The site on this target, a DUF192 domain-containing protein from Clostridia, posed a mixed chemical problem. Aromatic side chains, which suit nonpolar partners, lay among basic ones, whose charges need water or polar partners, and an antibody Fv had to accommodate both.

Target sequence: MKIINATKQQVICTEISIADTFIRRFLGLMGKKEIPPGKGLIITPCNSIHTFFMRMPLDIIFIDKNNIALHVIENLQPWRISPVILNARSVIEVPSGTVKKTGTTQGDRLEIV

Starting Fv: VH: QVQLVQSGAEVKKPGSSVKVSCKASGGSLSNSLISWVRQAPGQGLEWMGWILSLFGETNYAQKFQGRVIITADESSNTAYMELNSLKSEDTAVYYCAKTPGKVVDDNNDPDKGGFEIWGQGTMVTVSS VL: DIVLTQTPLSLPVSLGDQASISCRSSQSLDSENGNIQLHWYLQKPGQSPKLLIYKVSNRASGVPDRFSGSGSGTDFTLKISRVEAEDLGVYFCSQASPDGTITFGAGTKLELK

All structures and changes in binding were computational predictions, unconfirmed by measurement. Numbering is sequential along each chain, and residues given without a heavy-chain or light-chain label belong to the target.

Round 1 made heavy-chain replacements of L to W at position 33, F to E at 55 and E to I at 57. The leucine had packed against F52 and F53, the phenylalanine against S48, I49, H50 and I81, and the glutamate had bonded to R25 and H50. The variant scored far below the start, with no reliable pose. Losing both aromatic packing and a salt bridge was a plausible cause.

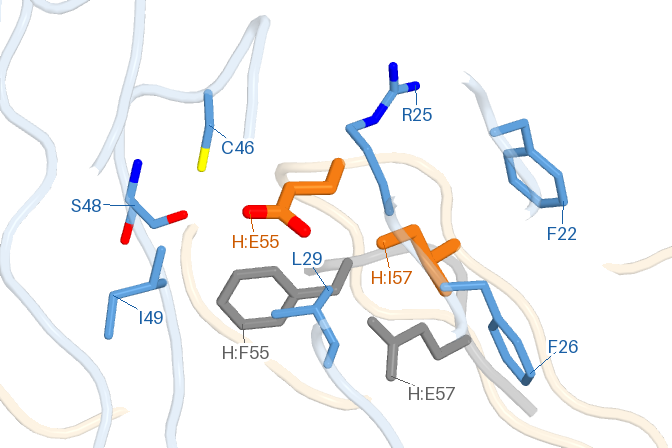
Heavy-chain F to E at 55 and E to I at 57 near R25, S48 and I49, with old side chains gray, new ones orange and target residues blue. Only one of the repeated predictions is pictured each time, with dashes for its possible hydrogen bonds; the description keeps to bonds found in a majority of the models.

Round 2 changed light-chain A to L at position 96, P to L at 98 and G to M at 100. The alanine had touched F53 and W79, the proline K33 and R55, and the glycine had grazed F53. The modelled interface deteriorated. Methionine reached G28, L29, K33 and F53, but the leucines gave up packing on F53, K33 and R55, suggesting that larger side chains fitted this loop poorly.

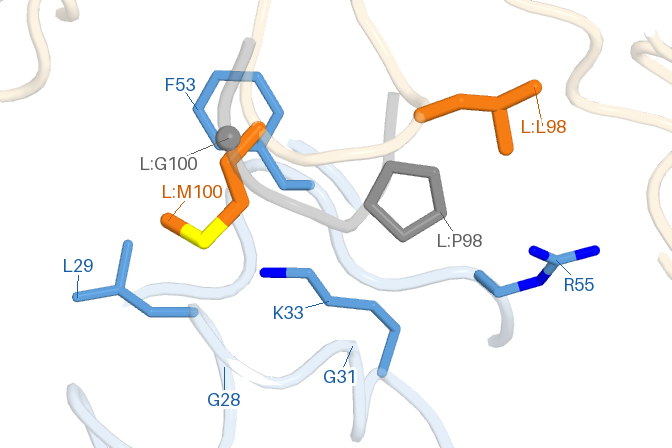
Light-chain P to L at 98 and G to M at 100 near K33, F53 and R55.

Round 3 combined heavy-chain F to L at position 55, in the patch around H50, with light-chain G to F at 100 and I to P at 102, both previously skimming F53. It scored far below the start. No dependable pose emerged to show which replacement was responsible.

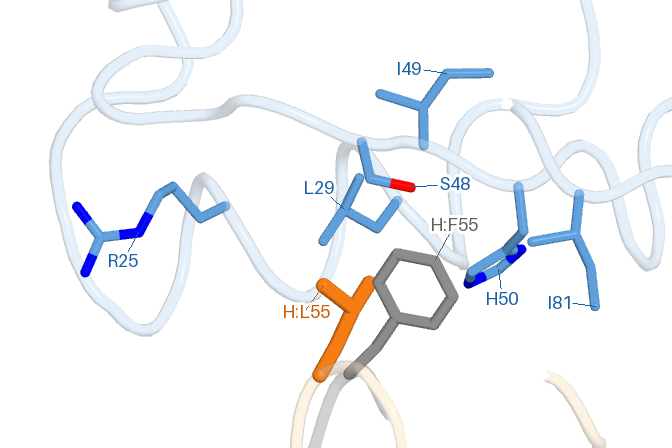
Heavy-chain F to L at 55 beside I49, H50 and I81.

Round 4 tried F to Q at heavy-chain position 55, with light-chain N to E at 35 and Q to M at 37, where the old residues had rested on P78 and W79 respectively. The modelled interface deteriorated. Methionine still met W79, but glutamate only brushed P78, and glutamine retained just H50, losing even the backbone hydrogen bond to R25. A flexible amide probably could not fill the ring's place.

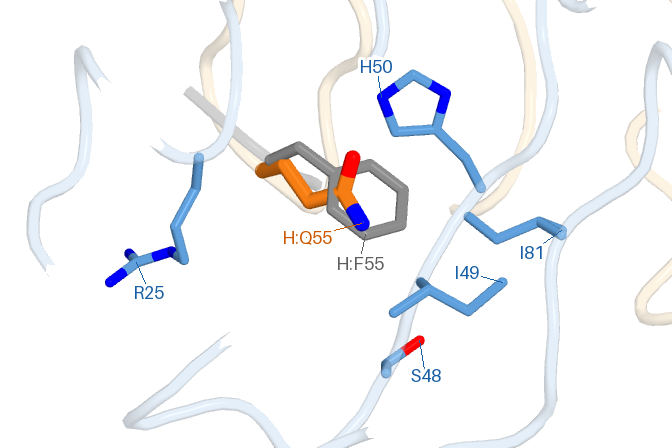
Heavy-chain F to Q at 55 among R25, I49, H50 and I81.

Round 5 introduced heavy-chain L to V at position 29, which had no steady contact, heavy-chain K to D at 112, which had grazed R80, and light-chain N to Y at 35, which had touched P78. The modelled interface improved, and this became the best design so far. Aspartate formed a salt bridge with R80, while tyrosine spread over R55, M56, P57 and P78 and hydrogen-bonded to Q77. Valine stayed out of contact. Either the charge reversal or the ring's broader packing could have contributed.

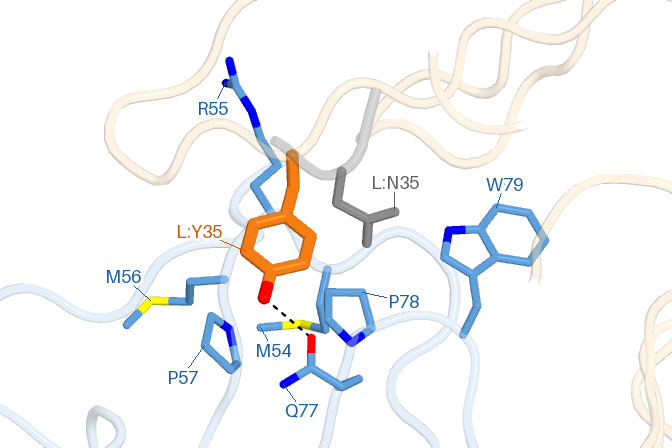
Light-chain N to Y at 35 beside R55, P57, Q77 and P78.

Round 6 changed heavy-chain S to K at position 32 and E to T at 57, plus light-chain S to E at 31. These residues had respectively brushed I81, engaged R25 and H50, and packed on R55. The variant scored far below the best design so far and could not be placed confidently. Threonine may have lacked the reach and charge that suited R25.

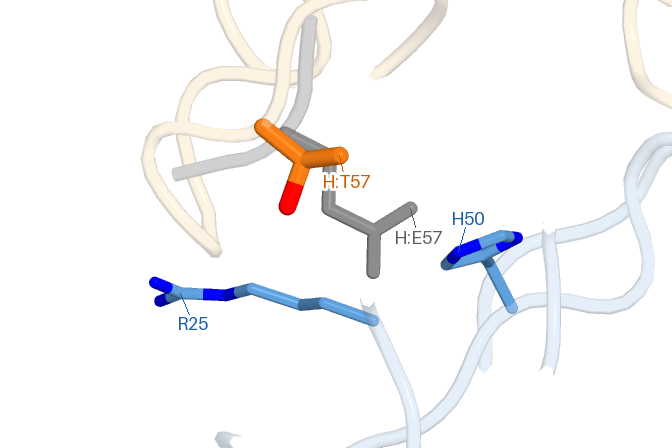
Heavy-chain E to T at 57 near R25 and H50, overlaid on the earlier pose.

Round 7 made heavy-chain replacements of S to T at position 28, T to L at 99 and G to D at 113. Of the old residues, only the threonine had steady contacts, with F52 and W79. The variant scored above the best design so far and was carried forward. Leucine kept only W79, and the new threonine made no steady contact, but aspartate added a salt bridge to R80. More negative charge around that arginine was a likely, though unisolated, benefit.

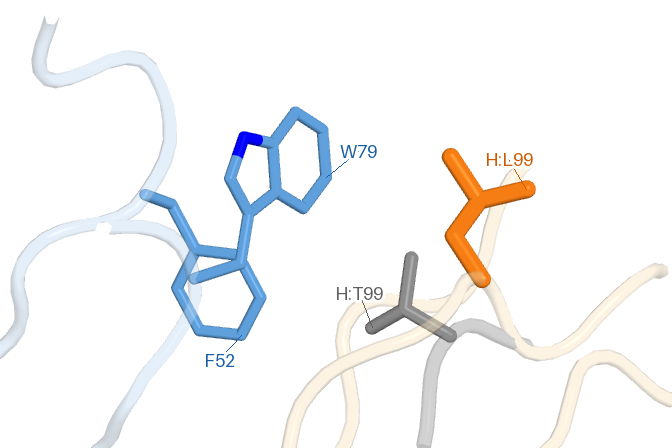
Heavy-chain T to L at 99 beside F52 and W79.

Round 8 paired heavy-chain N to D at position 107, then without steady contact, with light-chain Q to M at 37, against W79, and S to H at 97, at the edge of F53. The modelled interface was essentially unchanged, and the replacements were not kept. The new residues made much the same contacts, so glutamine's amide seemed dispensable beside W79.

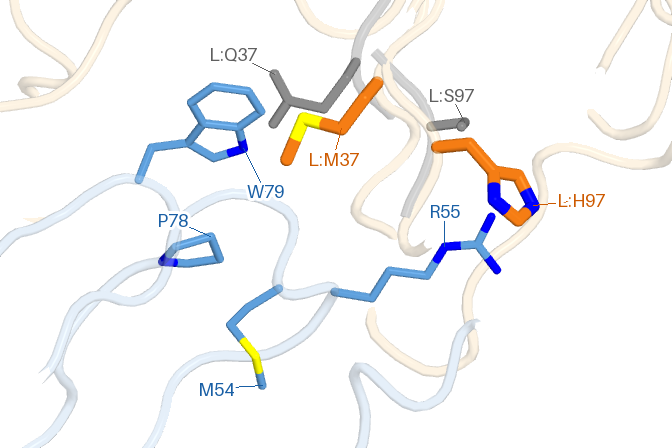
Light-chain Q to M at 37 and S to H at 97 near R55 and W79.

Round 9 changed heavy-chain G to Y at position 56, E to D at 57 and G to R at 101. The glutamate had held R25 and H50, while one glycine had grazed R25 and the other F52 and W79. The result scored far below the best design so far, without a trustworthy pose. Aspartate preserved the charge, so its shorter reach or crowding at the former glycines may have been at fault.

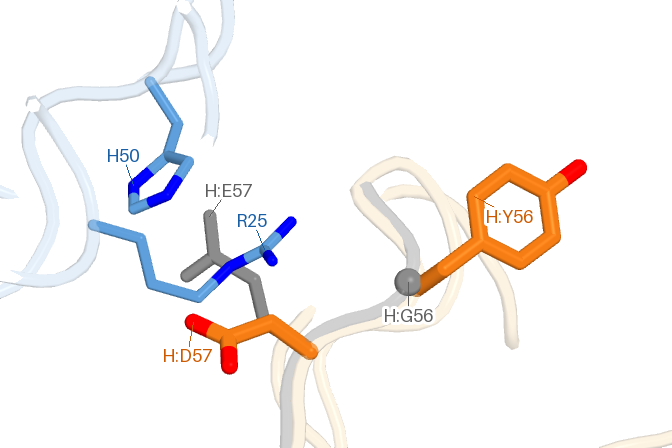
Heavy-chain G to Y at 56 and E to D at 57 near R25 and H50, overlaid on the earlier pose.

Round 10 brought heavy-chain V to S at position 104 and light-chain D to E at 30 and Y to L at 35. Valine had packed on L76 and R80, aspartate had made a backbone hydrogen bond to R55, and tyrosine had covered R55 and P57 through to Q77 and P78. The modelled interface deteriorated. Serine kept the backbone pairing with I81 but lost L76, glutamate disengaged, and leucine held only P78. Reduced packing and lost hydrogen bonds probably both mattered.

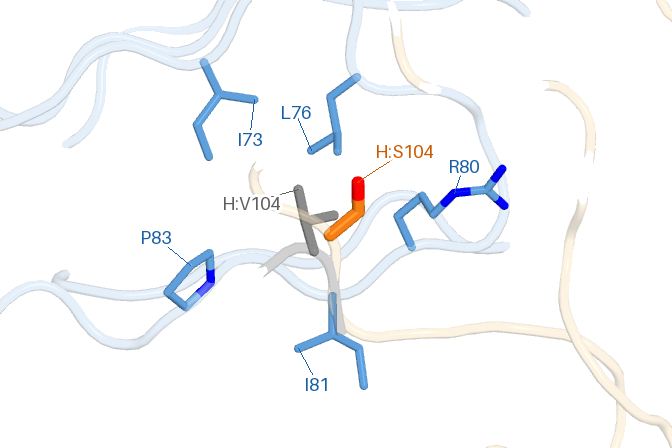
Heavy-chain V to S at 104 among L76, R80 and I81.

Round 11 tested heavy-chain L to I at position 54 and V to L at 103, both adjoining I81, and light-chain S to T at 97, bordering F53. It scored below the best design so far. Local contacts hardly changed, but heavy-chain L99 and light-chain A96 both left W79, and light-chain D30 lost its bond to R55. Even conservative replacements apparently shifted the surrounding loops.

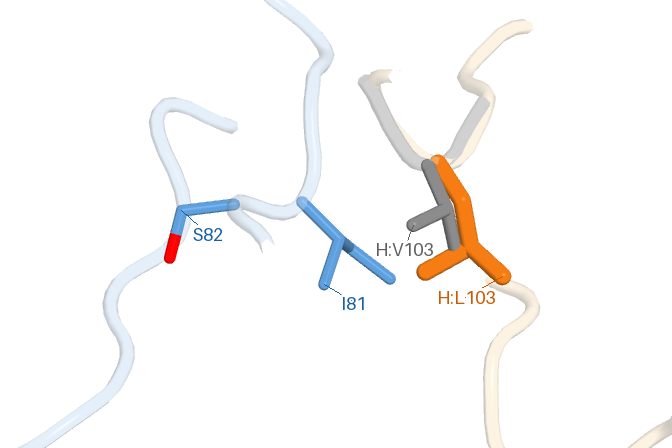
Heavy-chain V to L at 103 next to I81 and S82.

Round 12 changed heavy-chain L to I at position 52, which had packed on H50 and F52, and P to N at 100, which had skimmed F52 and W79. It also returned light-chain Y to N at 35, beside P57, Q77 and P78. The variant scored far below the best design so far and had no credible pose. Asparagine had been tolerated at the start, so losing tyrosine was unlikely to be the whole explanation.

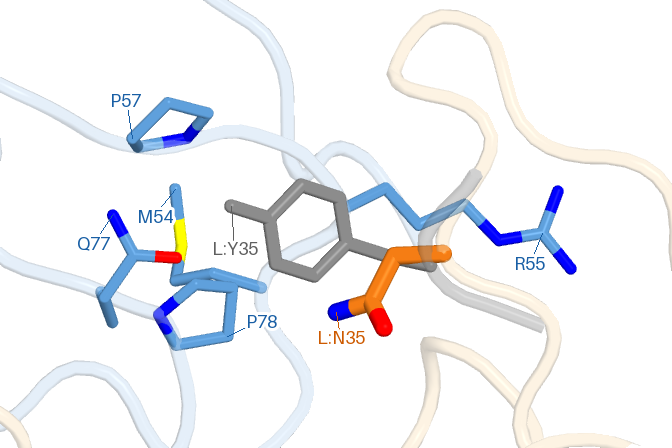
Light-chain Y to N at 35 near P57, Q77 and P78, overlaid on the earlier pose.

Round 13 combined heavy-chain P to N at position 110, which had packed on Q77, with light-chain L to T at 29 and S to H at 97, which had grazed R55 and F53 respectively. The modelled interface improved, giving a new best design so far. Asparagine made a backbone hydrogen bond to R80 and threonine one to R55, though light-chain D30 lost its own. Heavy-chain N107 and D109 paired with the backbone of E74, perhaps because removing proline freed the loop. Histidine remained peripheral.

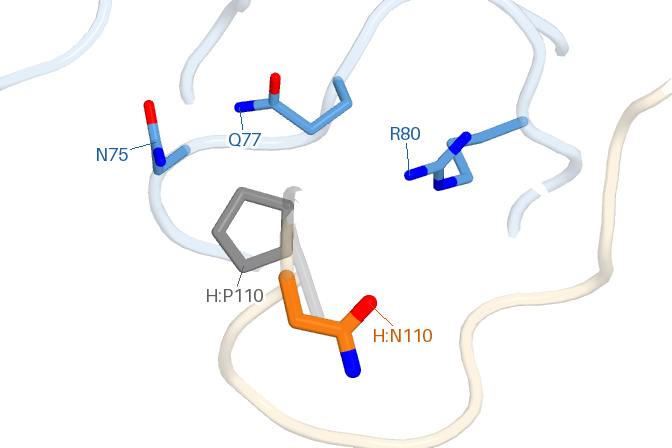
Heavy-chain P to N at 110 near N75, Q77 and R80.

Round 14 made F to L at heavy-chain position 55, by H50, with light-chain S to I at 31, on R55, and Y to G at 35, on P57, Q77 and P78. The modelled interface deteriorated sharply. Isoleucine kept R55, but leucine lost S48 and I81, glycine made no steady contact, and the heavy-chain pairing with E74 disappeared. Both rings had probably supplied coverage that smaller residues could not.

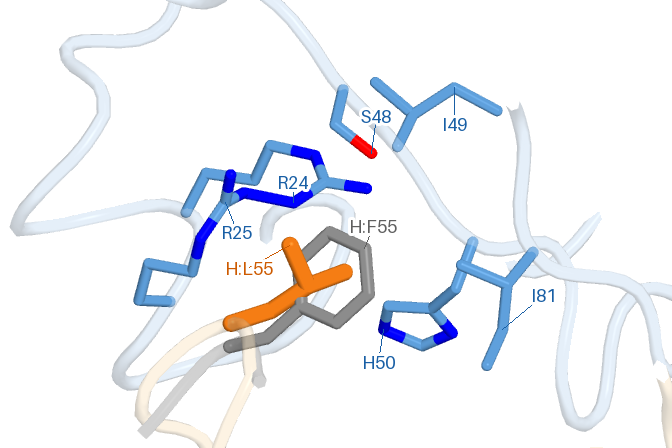
Heavy-chain F to L at 55 among S48, I49, H50 and I81.

Round 15 changed heavy-chain L to I at position 99, on W79, and P to I at 100, near F52 and W79, with light-chain D to P at 99, loosely against G28, L29, G31 and K33. It scored far below the best design so far. The new proline packed on L29 and F53, but neither isoleucine held the target and the E74 pairing was lost. Branching close to the backbone may have distorted the heavy-chain loop.

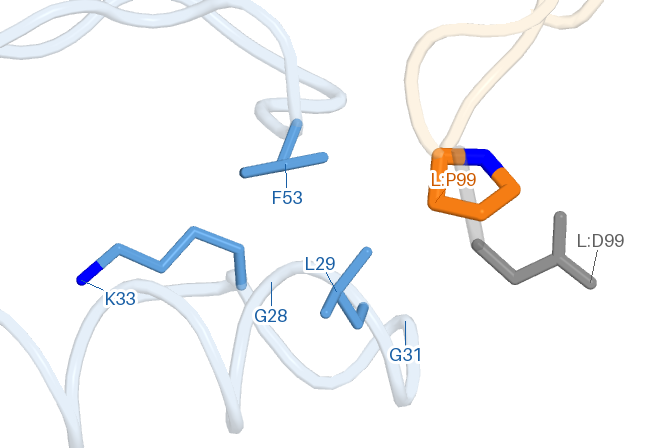
Light-chain D to P at 99 near L29, K33 and F53.

Round 16 made heavy-chain replacements of E to L at position 57, G to F at 101 and N to S at 107. Glutamate had bonded to R25 and H50, glycine had brushed F52 and W79, and asparagine had bonded to H71 and E74. The variant scored far below the best design so far, with no reliable pose. Lost polar bonds or crowding by phenylalanine were possible causes.

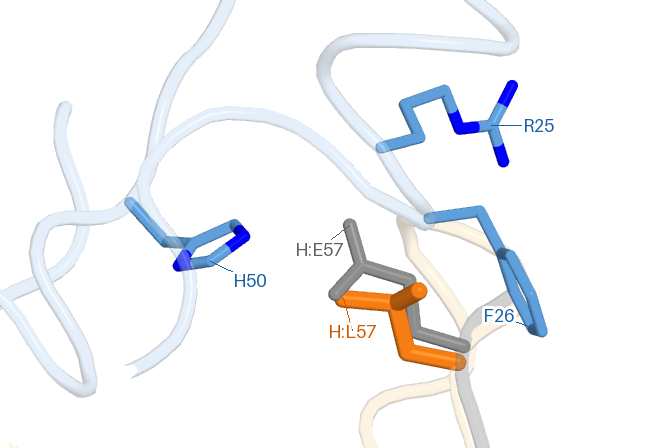
Heavy-chain E to L at 57 beside R25, F26 and H50.

The best design overall came from round 13 and carried the replacements of rounds 5, 7 and 13. It scored far above the start, with a confidently predicted interface.

Final Fv: VH: QVQLVQSGAEVKKPGSSVKVSCKASGGTVSNSLISWVRQAPGQGLEWMGWILSLFGETNYAQKFQGRVIITADESSNTAYMELNSLKSEDTAVYYCAKLPGKVVDDNNDNDDDGFEIWGQGTMVTVSS VL: DIVLTQTPLSLPVSLGDQASISCRSSQSTDSENGYIQLHWYLQKPGQSPKLLIYKVSNRASGVPDRFSGSGSGTDFTLKISRVEAEDLGVYFCSQAHPDGTITFGAGTKLELK

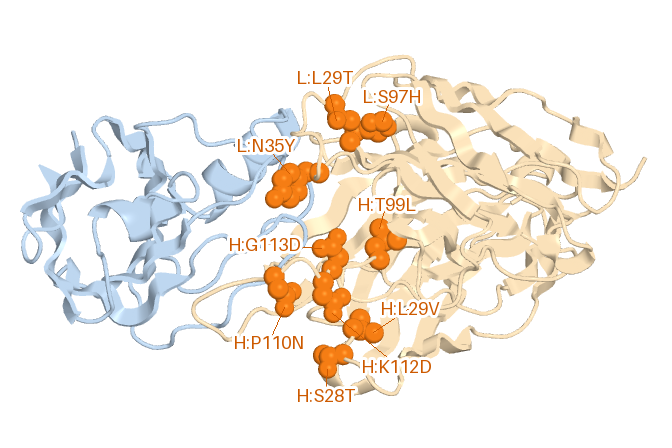
The final complex, with the target pale blue, the binder pale orange and side chains differing from the start as orange spheres.

The predictions favored aromatic rings at heavy-chain 55, against I49, H50 and I81, and at light-chain 35, where tyrosine covered P57 and P78 and bonded to Q77. They favored glutamate at heavy-chain 57 for R25 and H50, and aspartates at heavy-chain 109, 112 and 113 around R80. Nonpolar residues at heavy-chain 33, 50, 52 and 99 and a small alanine at light-chain 96 covered F52, F53 and W79. Heavy-chain V104 packed on L76, while backbone hydrogen bonds secured E74, I81 and R55.

The changes to avoid were shrinking either ring, replacing heavy-chain E57, putting bulk in place of heavy-chain G101 and exchanging heavy-chain P100. Every variant with such a change scored lower, although each carried other replacements too, so these preferences remained inferences.